The target is the mycothiol-dependent maleylpyruvate isomerase metal-binding domain-containing protein from Gordonia.

Target sequence: MTTITRLPSDLSRLGREFDMLDTIVTMMGDERFEASADNGLPRREVIARLAHSGVELSAAVWAALDSPRTAAQPGTHATGAGESPDEVRRRLRESQRVFLDAATHLEECSPDAVINCRGVDLRPRDVVPQRIADIVLANDAVSSVWTLDEADPDSVLDALDAMVRRLEICADVAPLTITTIEGDEWTVHGGGALVHGTREFVASWLARGADDEGSLPRVRRWG

Starting minibinder sequence: MEELSKNAGIETLSIKKDEYGLTAIIKYQGKEYVVIGQKPDKALAIGPDEELLLDVKDNKFYLR

In silico complex, binder last:
Amino acid sequence: MTTITRLPSDLSRLGREFDMLDTIVTMMGDERFEASADNGLPRREVIARLAHSGVELSAAVWAALDSPRTAAQPGTHATGAGESPDEVRRRLRESQRVFLDAATHLEECSPDAVINCRGVDLRPRDVVPQRIADIVLANDAVSSVWTLDEADPDSVLDALDAMVRRLEICADVAPLTITTIEGDEWTVHGGGALVHGTREFVASWLARGADDEGSLPRVRRWG
Amino acid sequence: MEELSKNAGIETLSIKKDEYGLTAIIKYQGKEYVVIGQKPDKALAIGPDEELLLDVKDNKFYLR
């Protein structure tokens, strides 16, 4: 058993961030949903991957509780291949129900539990913030107007934490020290070259590769 | 009668405000948008083809 003091407030914020994304995705016309987002992926694929990762994270929680459950939803592909737009939308909503069910059991984990999902090790207290991060990063990718600048500031911080955790598992990322004017600090691979700015500046760089002067490391390595 | 706000392009069809935020339905250029406001001075209007960022003042919506 472990105490997660922020769990109630994190779950409430998760609900608000999910409701924003779900409304955007539900109201979006199918043509736009099928079209490529700014990251080069069809919006349907961004959402399908988000749904899939939510089920994977839930399964990782259950595995840490010695109650293993499948990561995959039956009859689905991680990219949403073979599904209609409405099937992907429904899968997103189902992934939220599945995640919330697992998240209500997080305090049943041992204090030293490790929840591994997609190669990243999470503490029980990091699980809901990680899901929030995934949701707001997906929303930033699929919306033309709602970006990380519009998210709850605590959700932006969750996104920054999550992106840094991913950089740690990327062997080709050089050592970095990332600081913000707001007072945050992260290190990647023990610390190194300094990147400094507002949370907004750092978030834009990490999420979208923004680099107005061409002086920042390229950090996204997915192929 | 319908006022200058209809000629400004945003017609508010319904609005609901509580302690957690604001939701509304508007019509703009012949399309319906669902509006969600999680900040006191801003809201997002969500339609089939686009999202619009709106300023909010006194429960009224304005395009930027």
């Amino acid at each position: 058993m472990t105490t997660i003091t922020r769990l109630p407030s994190d779950l409430s914020r998760l609900g608000r961030e999910f409701d924003m994304l779900d409304t955007i995705v539900t109201m979006m016309g199918d043509e736009r949903f099928e079209a490529s987002a700014d990251n080069g992926l069809p919006r349907r694929e961004v959402i399908a991957r988000l749904a899939h990762s939510g089920v994977e994270l839930s399964a990782a929680v259950w595995a840490a509780l010695d109650s293993p459950r499948t990561a995959a939803q039956p009859g689905t592909h991680a990219t949403g291949a073979g599904e209609s737009p409405d099937e992907v939308r429904r899968r997103l909503r189902e992934s939220q129900r599945v995640f919330l069910d697992a998240a209500t059991h997080l305090e049943e984990c041992s204090p030293d539990a490790v929840i591994n999902c997609r190669g990243v090790d999470l503490r029980p207290r990091d699980v809901v913030p990680q899901r929030i991060a995934d949701i707001v990063l997906a929303n930033d990718a699929v919306s033309s107007v709602w970006t990380l600048d519009e998210a709850d500031p605590d959700s932006v911080l969750d996104a920054l934490d999550a992106m840094v955790r991913r950089l740690e598992i990327c062997a080709d990322v050089a050592p970095l020290t990332i600081t913000t004017i707001e007072g945050d600090e992260w290190t990647v691979h023990g610390g190194g070259a300094l990147v400094h700015g507002t949370r907004e500046f750092v978030a834009s760089w990490l999420a979208r590769g923004a680099d107005d002067e061409g002086s920042l490391p390229r950090v996204r390595r997915w192929g | 009668m319908e006022e200058l706000s209809k000629n400004a392009g945003i017609e508010t069809l319904s609005i609901k405000k509580d302690e957690y935020g604001l939701t509304a339905i508007i019509k703009y250029q012949g399309k319906e948008y669902v509006v969600i406001g999680q900040k006191p001075d801003k809201a997002l209007a969500i339609g089939p083809d686009e999202e619009l960022l709106l300023d909010v003042k006194d429960n009224k919506f304005y395009l930027r």

All structures and binding outcomes described here are computational predictions, and none has been measured.

The first design alters the starting binder, which is the initial baseline, with proline in place of Ile46, glutamate in place of Asp49 and glutamine in place of Glu51. The change is predicted to hurt binding. In the baseline, Ile46 on strand 4 rests against target Thr23, Ile24 and Met27, while Glu51 on strand 5 forms a salt bridge with target Arg32. The variant has no reliable pose. Proline may disrupt the strand and glutamine lacks the charge for the bridge, but their effects cannot be separated.

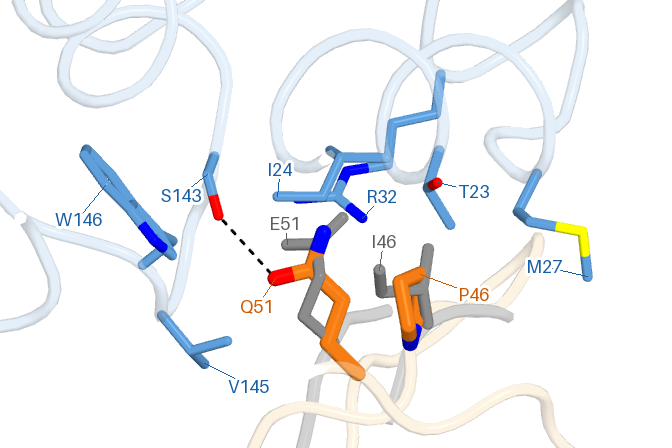
Glutamine in place of Glu51 and proline in place of Ile46, with old side chains gray, new ones orange and target residues, including Met27 and Arg32, blue. Dashes in these pictures mark polar contacts in a single prediction; a bond that most other predictions lack is treated as absent in the text.

Engineered into the baseline, arginine in place of Ile46 and aspartate in place of both Glu50 and Glu51 greatly loosen predicted binding. The binder again cannot be placed with confidence. Arginine would bring charge to a largely nonpolar patch, and the shorter Asp51 may struggle to reproduce the hydrogen bonds from Glu51 to target Ser143 and Ser144.

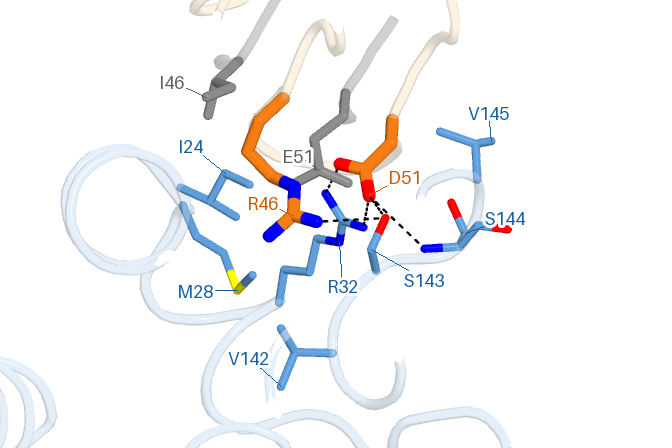
Arginine in place of Ile46 and aspartate in place of Glu51, with target Ile24, Arg32, Ser143 and Ser144.

With leucine in place of Ile46, affinity is estimated to be higher than that of the baseline. Leucine covers the same helical patch of target Thr23, Ile24 and Met27, and binder Glu51 adds a hydrogen bond to the backbone of target Val145. Moving the branch point outward plausibly improves the fit while preserving hydrophobicity. This design becomes the baseline.

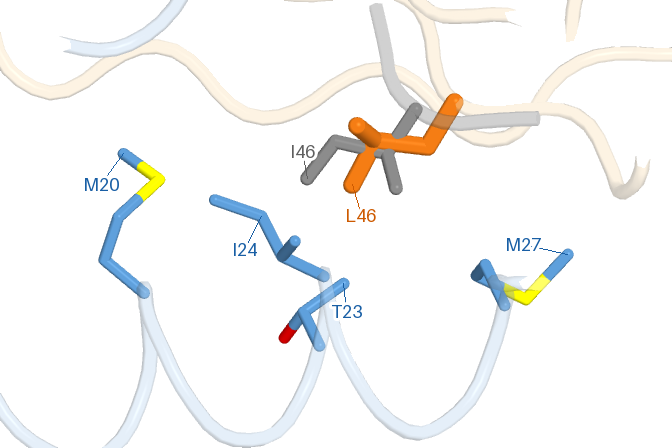
Leucine in place of Ile46, with target Met20, Thr23, Ile24 and Met27.

Against this baseline, a design with phenylalanine in place of Tyr20, glutamate in place of Lys39 and alanine in place of Arg64 is expected to lose heavily on binding. All three lie in loops. Tyr20 had touched target Arg16, and Lys39 had engaged target Asp149 and Glu150, but none of the replacements holds a steady contact. Charge repulsion between Glu39 and those acidic residues is one possible cause.

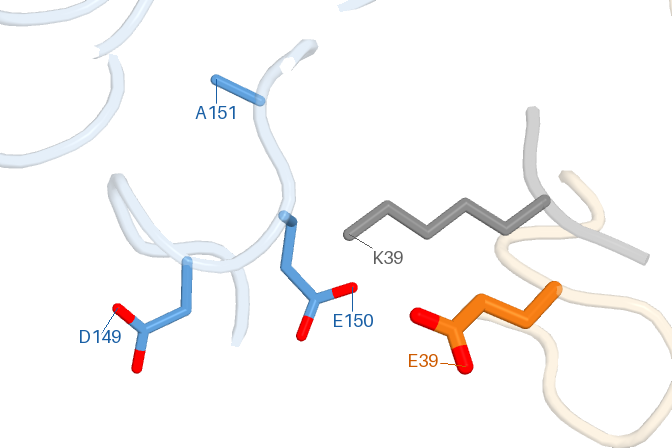
Glutamate in place of Lys39, with target Asp149, Glu150 and Ala151.

After introducing lysine in place of Leu46, alanine in place of Asp49 and aspartate in place of Glu51, modelled binding is reduced. The binder shifts, and Lys46 leaves target Thr23 and Met27 to hydrogen-bond with Asn139 and Ser143. Binder Asp51 still pairs with target Arg32 but no longer reaches Ser143. The new polar contacts apparently do not make up for those lost.

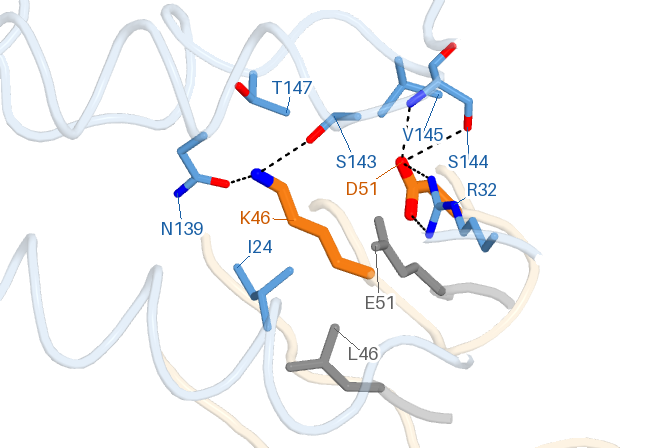
Aspartate in place of Glu51 and lysine in place of Leu46, with target Ile24, Arg32, Asn139 and Ser143.

Tyrosine in place of Glu51, as a single mutation, is predicted to hurt binding severely. The glutamate links target Arg32 to the target loop spanning Ser143 to Val145, and the variant yields no dependable pose. A bulky, neutral ring presumably cannot stand in for a carboxylate that both pairs with a charge and accepts hydrogen bonds.

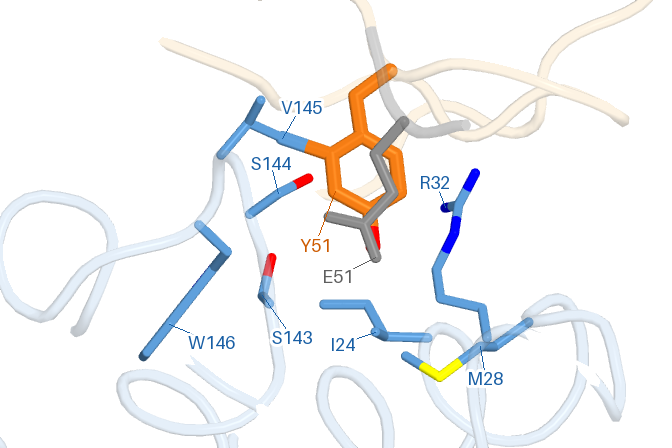
Tyrosine in place of Glu51, with target Arg32, Ser143, Ser144 and Val145.

Built into the baseline, aspartate in place of Glu50 loosens computed binding. This strand 5 residue only grazes target Arg32, and the shorter side chain has no stable contact. The cost may be indirect, since neighboring Glu51 loses its hydrogen bond to target Ser143. Elsewhere, binder Arg64 replaces Lys42 as the salt-bridge partner of target Glu150.

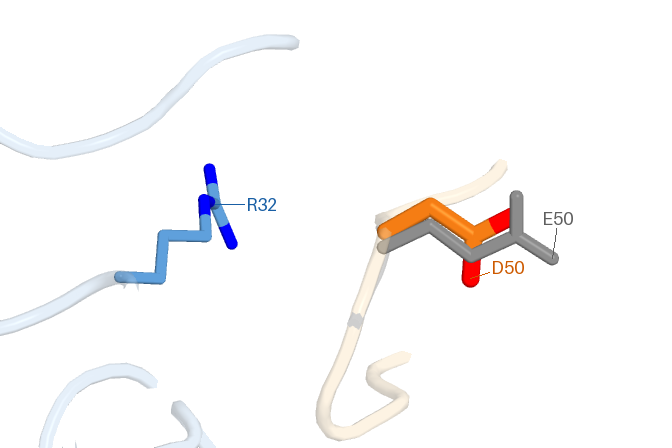
Aspartate in place of Glu50, with target Arg32.

The affinity of the design with alanine in place of Glu51 is estimated to be far below that of the baseline. No trustworthy pose emerges. Alanine removes the carboxylate without adding bulk, which suggests that losing the bonds to target Arg32, Ser143 and Ser144 is damaging even without any crowding.

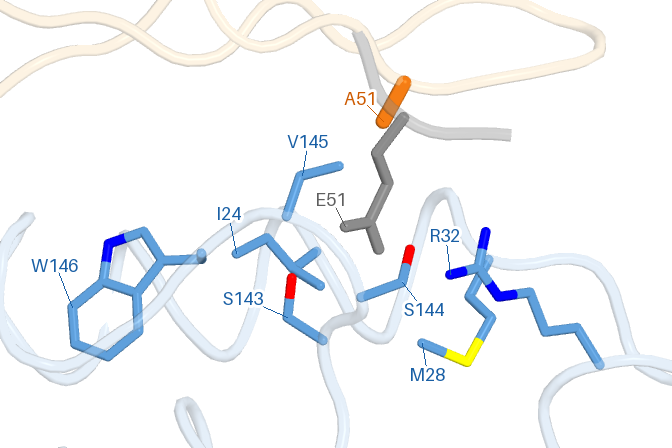
Alanine in place of Glu51, with target Arg32, Ser143, Ser144 and Val145.

Compared with the baseline, aspartate in place of Pro48 likely loses on predicted binding. Both versions of this loop residue make a backbone-to-backbone hydrogen bond with target Gly29, so the local contacts do not explain the difference. Proline may help by holding the loop in a suitable shape.

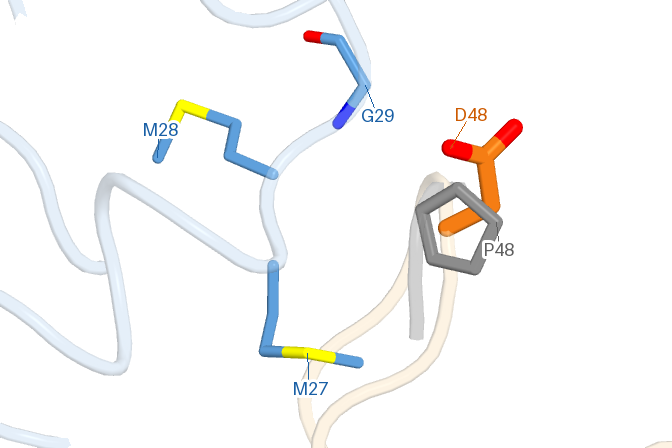
Aspartate in place of Pro48, with target Met27, Met28 and Gly29.

With lysine in place of Glu51, modelled binding is sharply reduced. The pose is too uncertain to assign new contacts, but reversing the charge would set a cation beside target Arg32, probably turning the former attraction into repulsion.

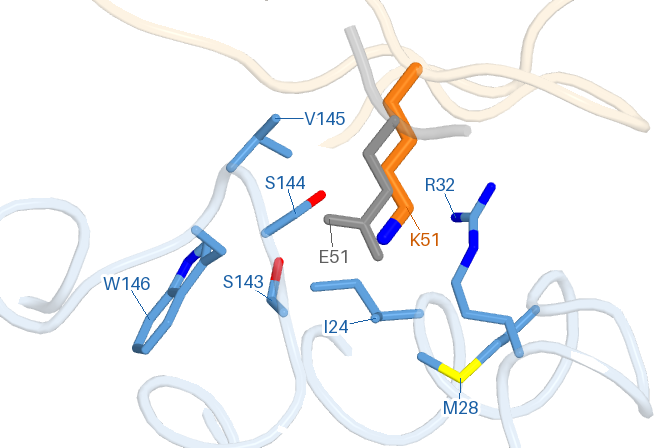
Lysine in place of Glu51, with target Arg32, Ser143, Ser144 and Val145.

Combining valine in place of Pro48, glutamate in place of Asp49 and arginine in place of Glu50 is expected to hurt binding badly. In the baseline, this segment bonds to target Gly29 and brushes Arg32, whereas the variant has no well-defined placement. A more flexible loop and a positive charge near the target arginine could both contribute.

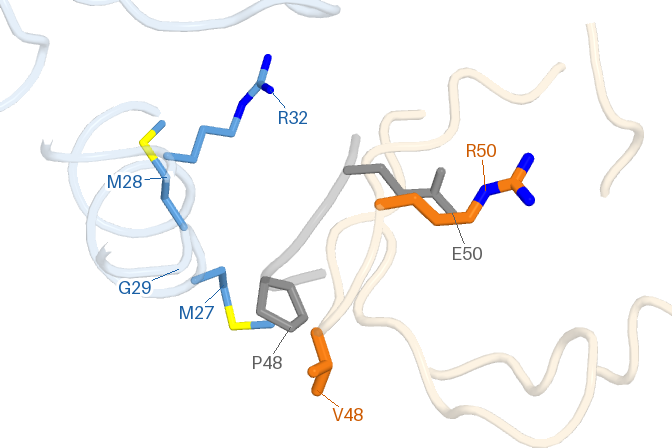
Valine in place of Pro48 and arginine in place of Glu50, with target Met27, Gly29 and Arg32.

Introduced into the baseline, alanine in place of Leu53 tightens predicted binding substantially. Either side chain on strand 5 lies against target Val145, and the contact changes occur elsewhere. Binder Gln38 trades its hydrogen bond to the target Arg16 backbone for bonds to Glu17 and Trp146, while binder Arg64 takes over from Lys42 in pairing with target Glu150. The smaller residue may let the sheet settle more favorably. Ala53 joins Leu46 in the baseline.

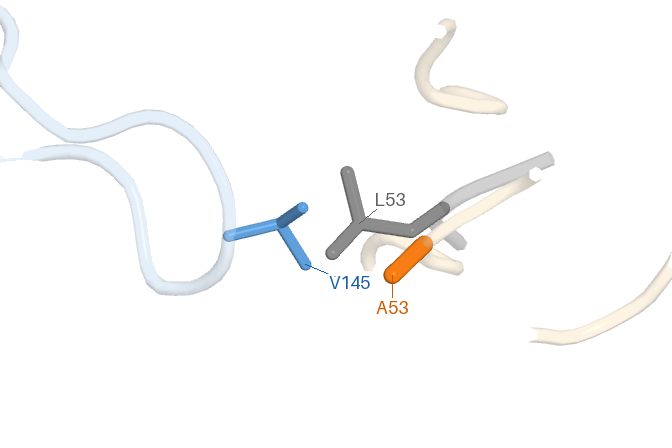
Alanine in place of Leu53, with target Val145.

For the strand 4 design with arginine in place of Lys42, isoleucine in place of Leu44 and serine in place of Gly47, estimated affinity exceeds that of the baseline. Arg42 forms a salt bridge with target Glu150, which the lysine scarcely reached. Ile44 keeps the hydrophobic contacts with target Ile24, Val145 and Trp146, and Ser47 only skims target Met27 and Arg32. The added bridge is a plausible contributor, although no mutation here is tested alone. All three are carried forward.

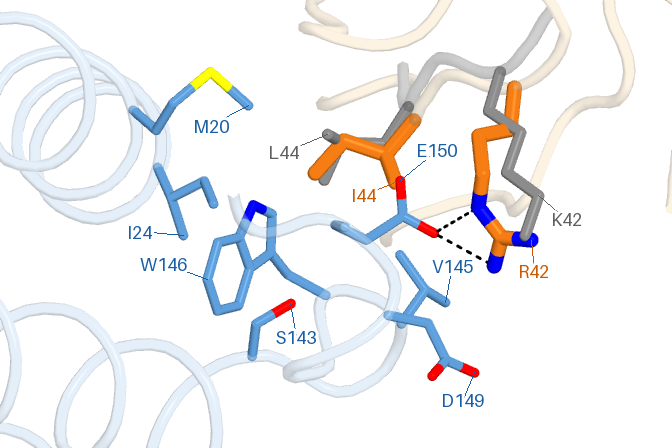
Isoleucine in place of Leu44 and arginine in place of Lys42, with target Ile24, Val145, Trp146 and Glu150.

Against the updated baseline, arginine in place of Lys39, leucine in place of Glu51 and phenylalanine in place of Leu52 together lose by a wide margin on computed binding. Arg39 gains a salt bridge with target Glu200, and Phe52 remains peripheral. Leu51 touches target Arg32 and Val145, but its side chain can make none of the glutamate's polar bonds. That loss is the likeliest cause, given the earlier single mutations at this position.

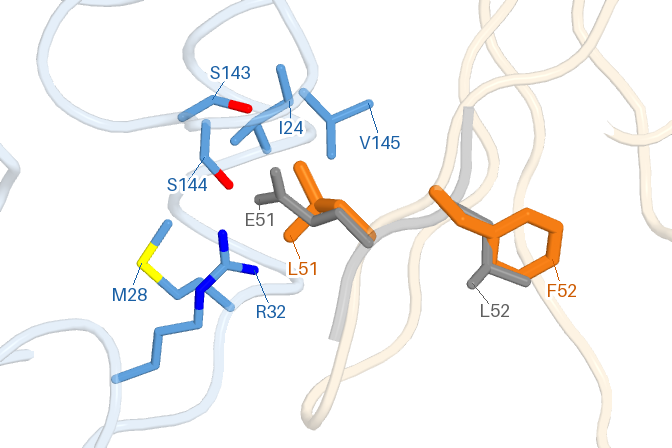
Leucine in place of Glu51 and phenylalanine in place of Leu52, with target Arg32, Ser143, Ser144 and Val145.

With leucine in place of Gln38, predicted binding is essentially unchanged. The loop glutamine hydrogen-bonds to target Glu17 and the Glu150 backbone, whereas leucine leans against target Met20 and Glu150. Nonpolar packing seems to compensate for the lost hydrogen bonds. The baseline keeps Gln38.

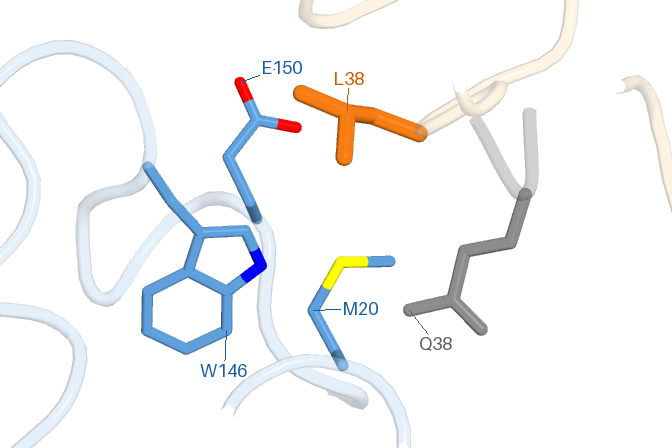
Leucine in place of Gln38, with the old binder overlaid on the new pose beside target Met20, Trp146 and Glu150.

Asparagine in place of Asp49 is predicted to be neutral for binding. Both residues make only glancing contact with target Arg32, so the charge at this loop position appears dispensable. Binder Glu51 loses its bond to the target Val145 backbone without evident cost. The mutation is not retained.

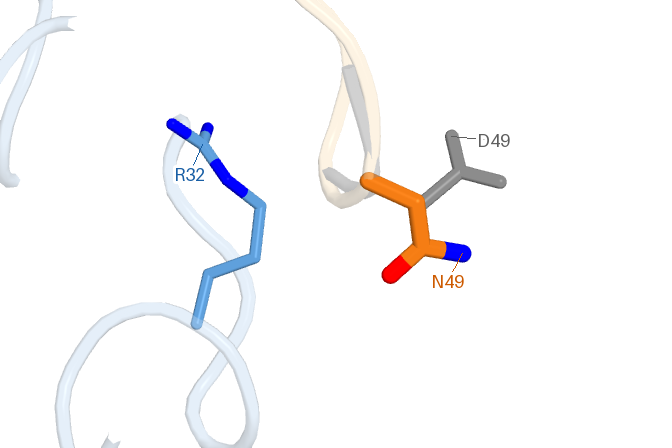
Asparagine in place of Asp49, with target Arg32.

Engineered together into the baseline, aspartate in place of Pro48, histidine in place of Asp49 and tyrosine in place of Glu51 loosen modelled binding. Here Tyr51 nestles among target Ile24, Met27, Met28, Arg32 and Val145 and hydrogen-bonds to the backbones of Ile24 and Met28. However, the glutamate's polar network is gone, binder residue 48 loses its bond to target Gly29, and His49 finds no lasting partner. The added packing appears insufficient to offset these losses.

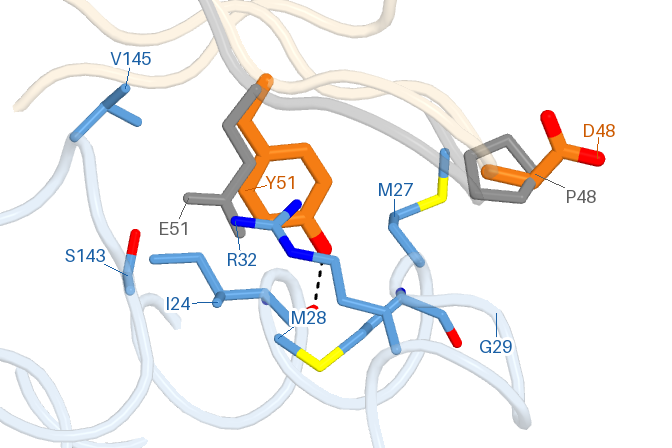
Tyrosine in place of Glu51 and aspartate in place of Pro48, with target Ile24, Met28, Gly29 and Arg32.

The affinity of the design with glutamine in place of Asp49 is estimated to be close to that of the baseline. The longer, neutral side chain stays at the fringe of target Arg32, as the aspartate does, consistent with a tolerant position. Asp49 is kept.

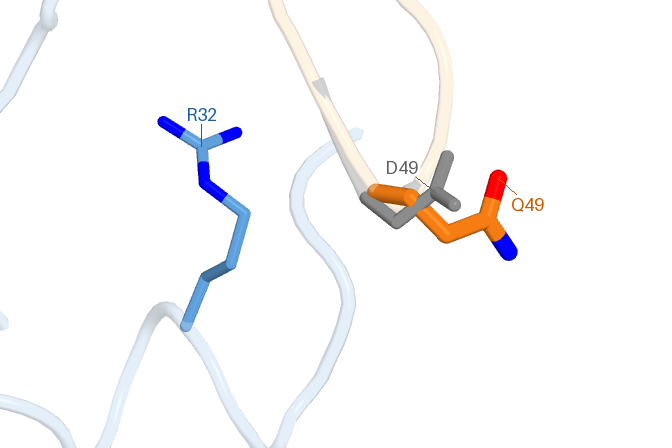
Glutamine in place of Asp49, with target Arg32.

The best design overall has arginine in place of Lys42, isoleucine in place of Leu44, leucine in place of Ile46, serine in place of Gly47 and alanine in place of Leu53. Its interface is modelled with confidence, and it is predicted to bind far better than the starting design.

Final sequence: MEELSKNAGIETLSIKKDEYGLTAIIKYQGKEYVVIGQKPDRAIALSPDEELALDVKDNKFYLR

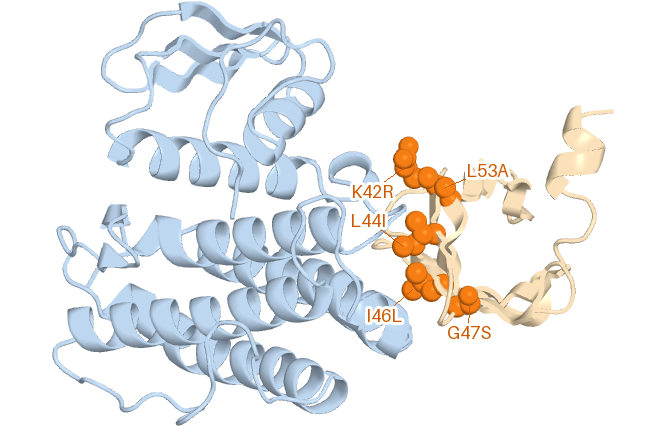
The whole final complex, with the target pale blue, the binder pale orange and side chains that differ from the start shown as orange spheres.

Against this target, the predictions most consistently favor glutamate at binder position 51, where its charge and reach connect target Arg32 with Ser143, Ser144 and Val145. Every design that replaces it fares worse. Beside this polar anchor they favor aliphatic side chains on the binder's sheet: Val34, Ile36, Ile44 and Leu46 together cover target Met20, Thr23, Ile24, Met27, Val145 and Trp146. Leucine is preferred to isoleucine at position 46, and the small alanine is strongly preferred to leucine at position 53.

Near target Asp149 and Glu150, the favored binder presents the basic residues Lys39, Arg42 and Arg64, and it keeps Pro48 in the loop that bonds to target Gly29. Binder position 38 accepts glutamine or leucine, and position 49 accepts aspartate, asparagine or glutamine. The predictions argue against replacing Pro48 or shortening Glu50. On the less direct evidence of combined mutations, they also disfavor proline or a positive charge at position 46 and an acidic residue at position 39.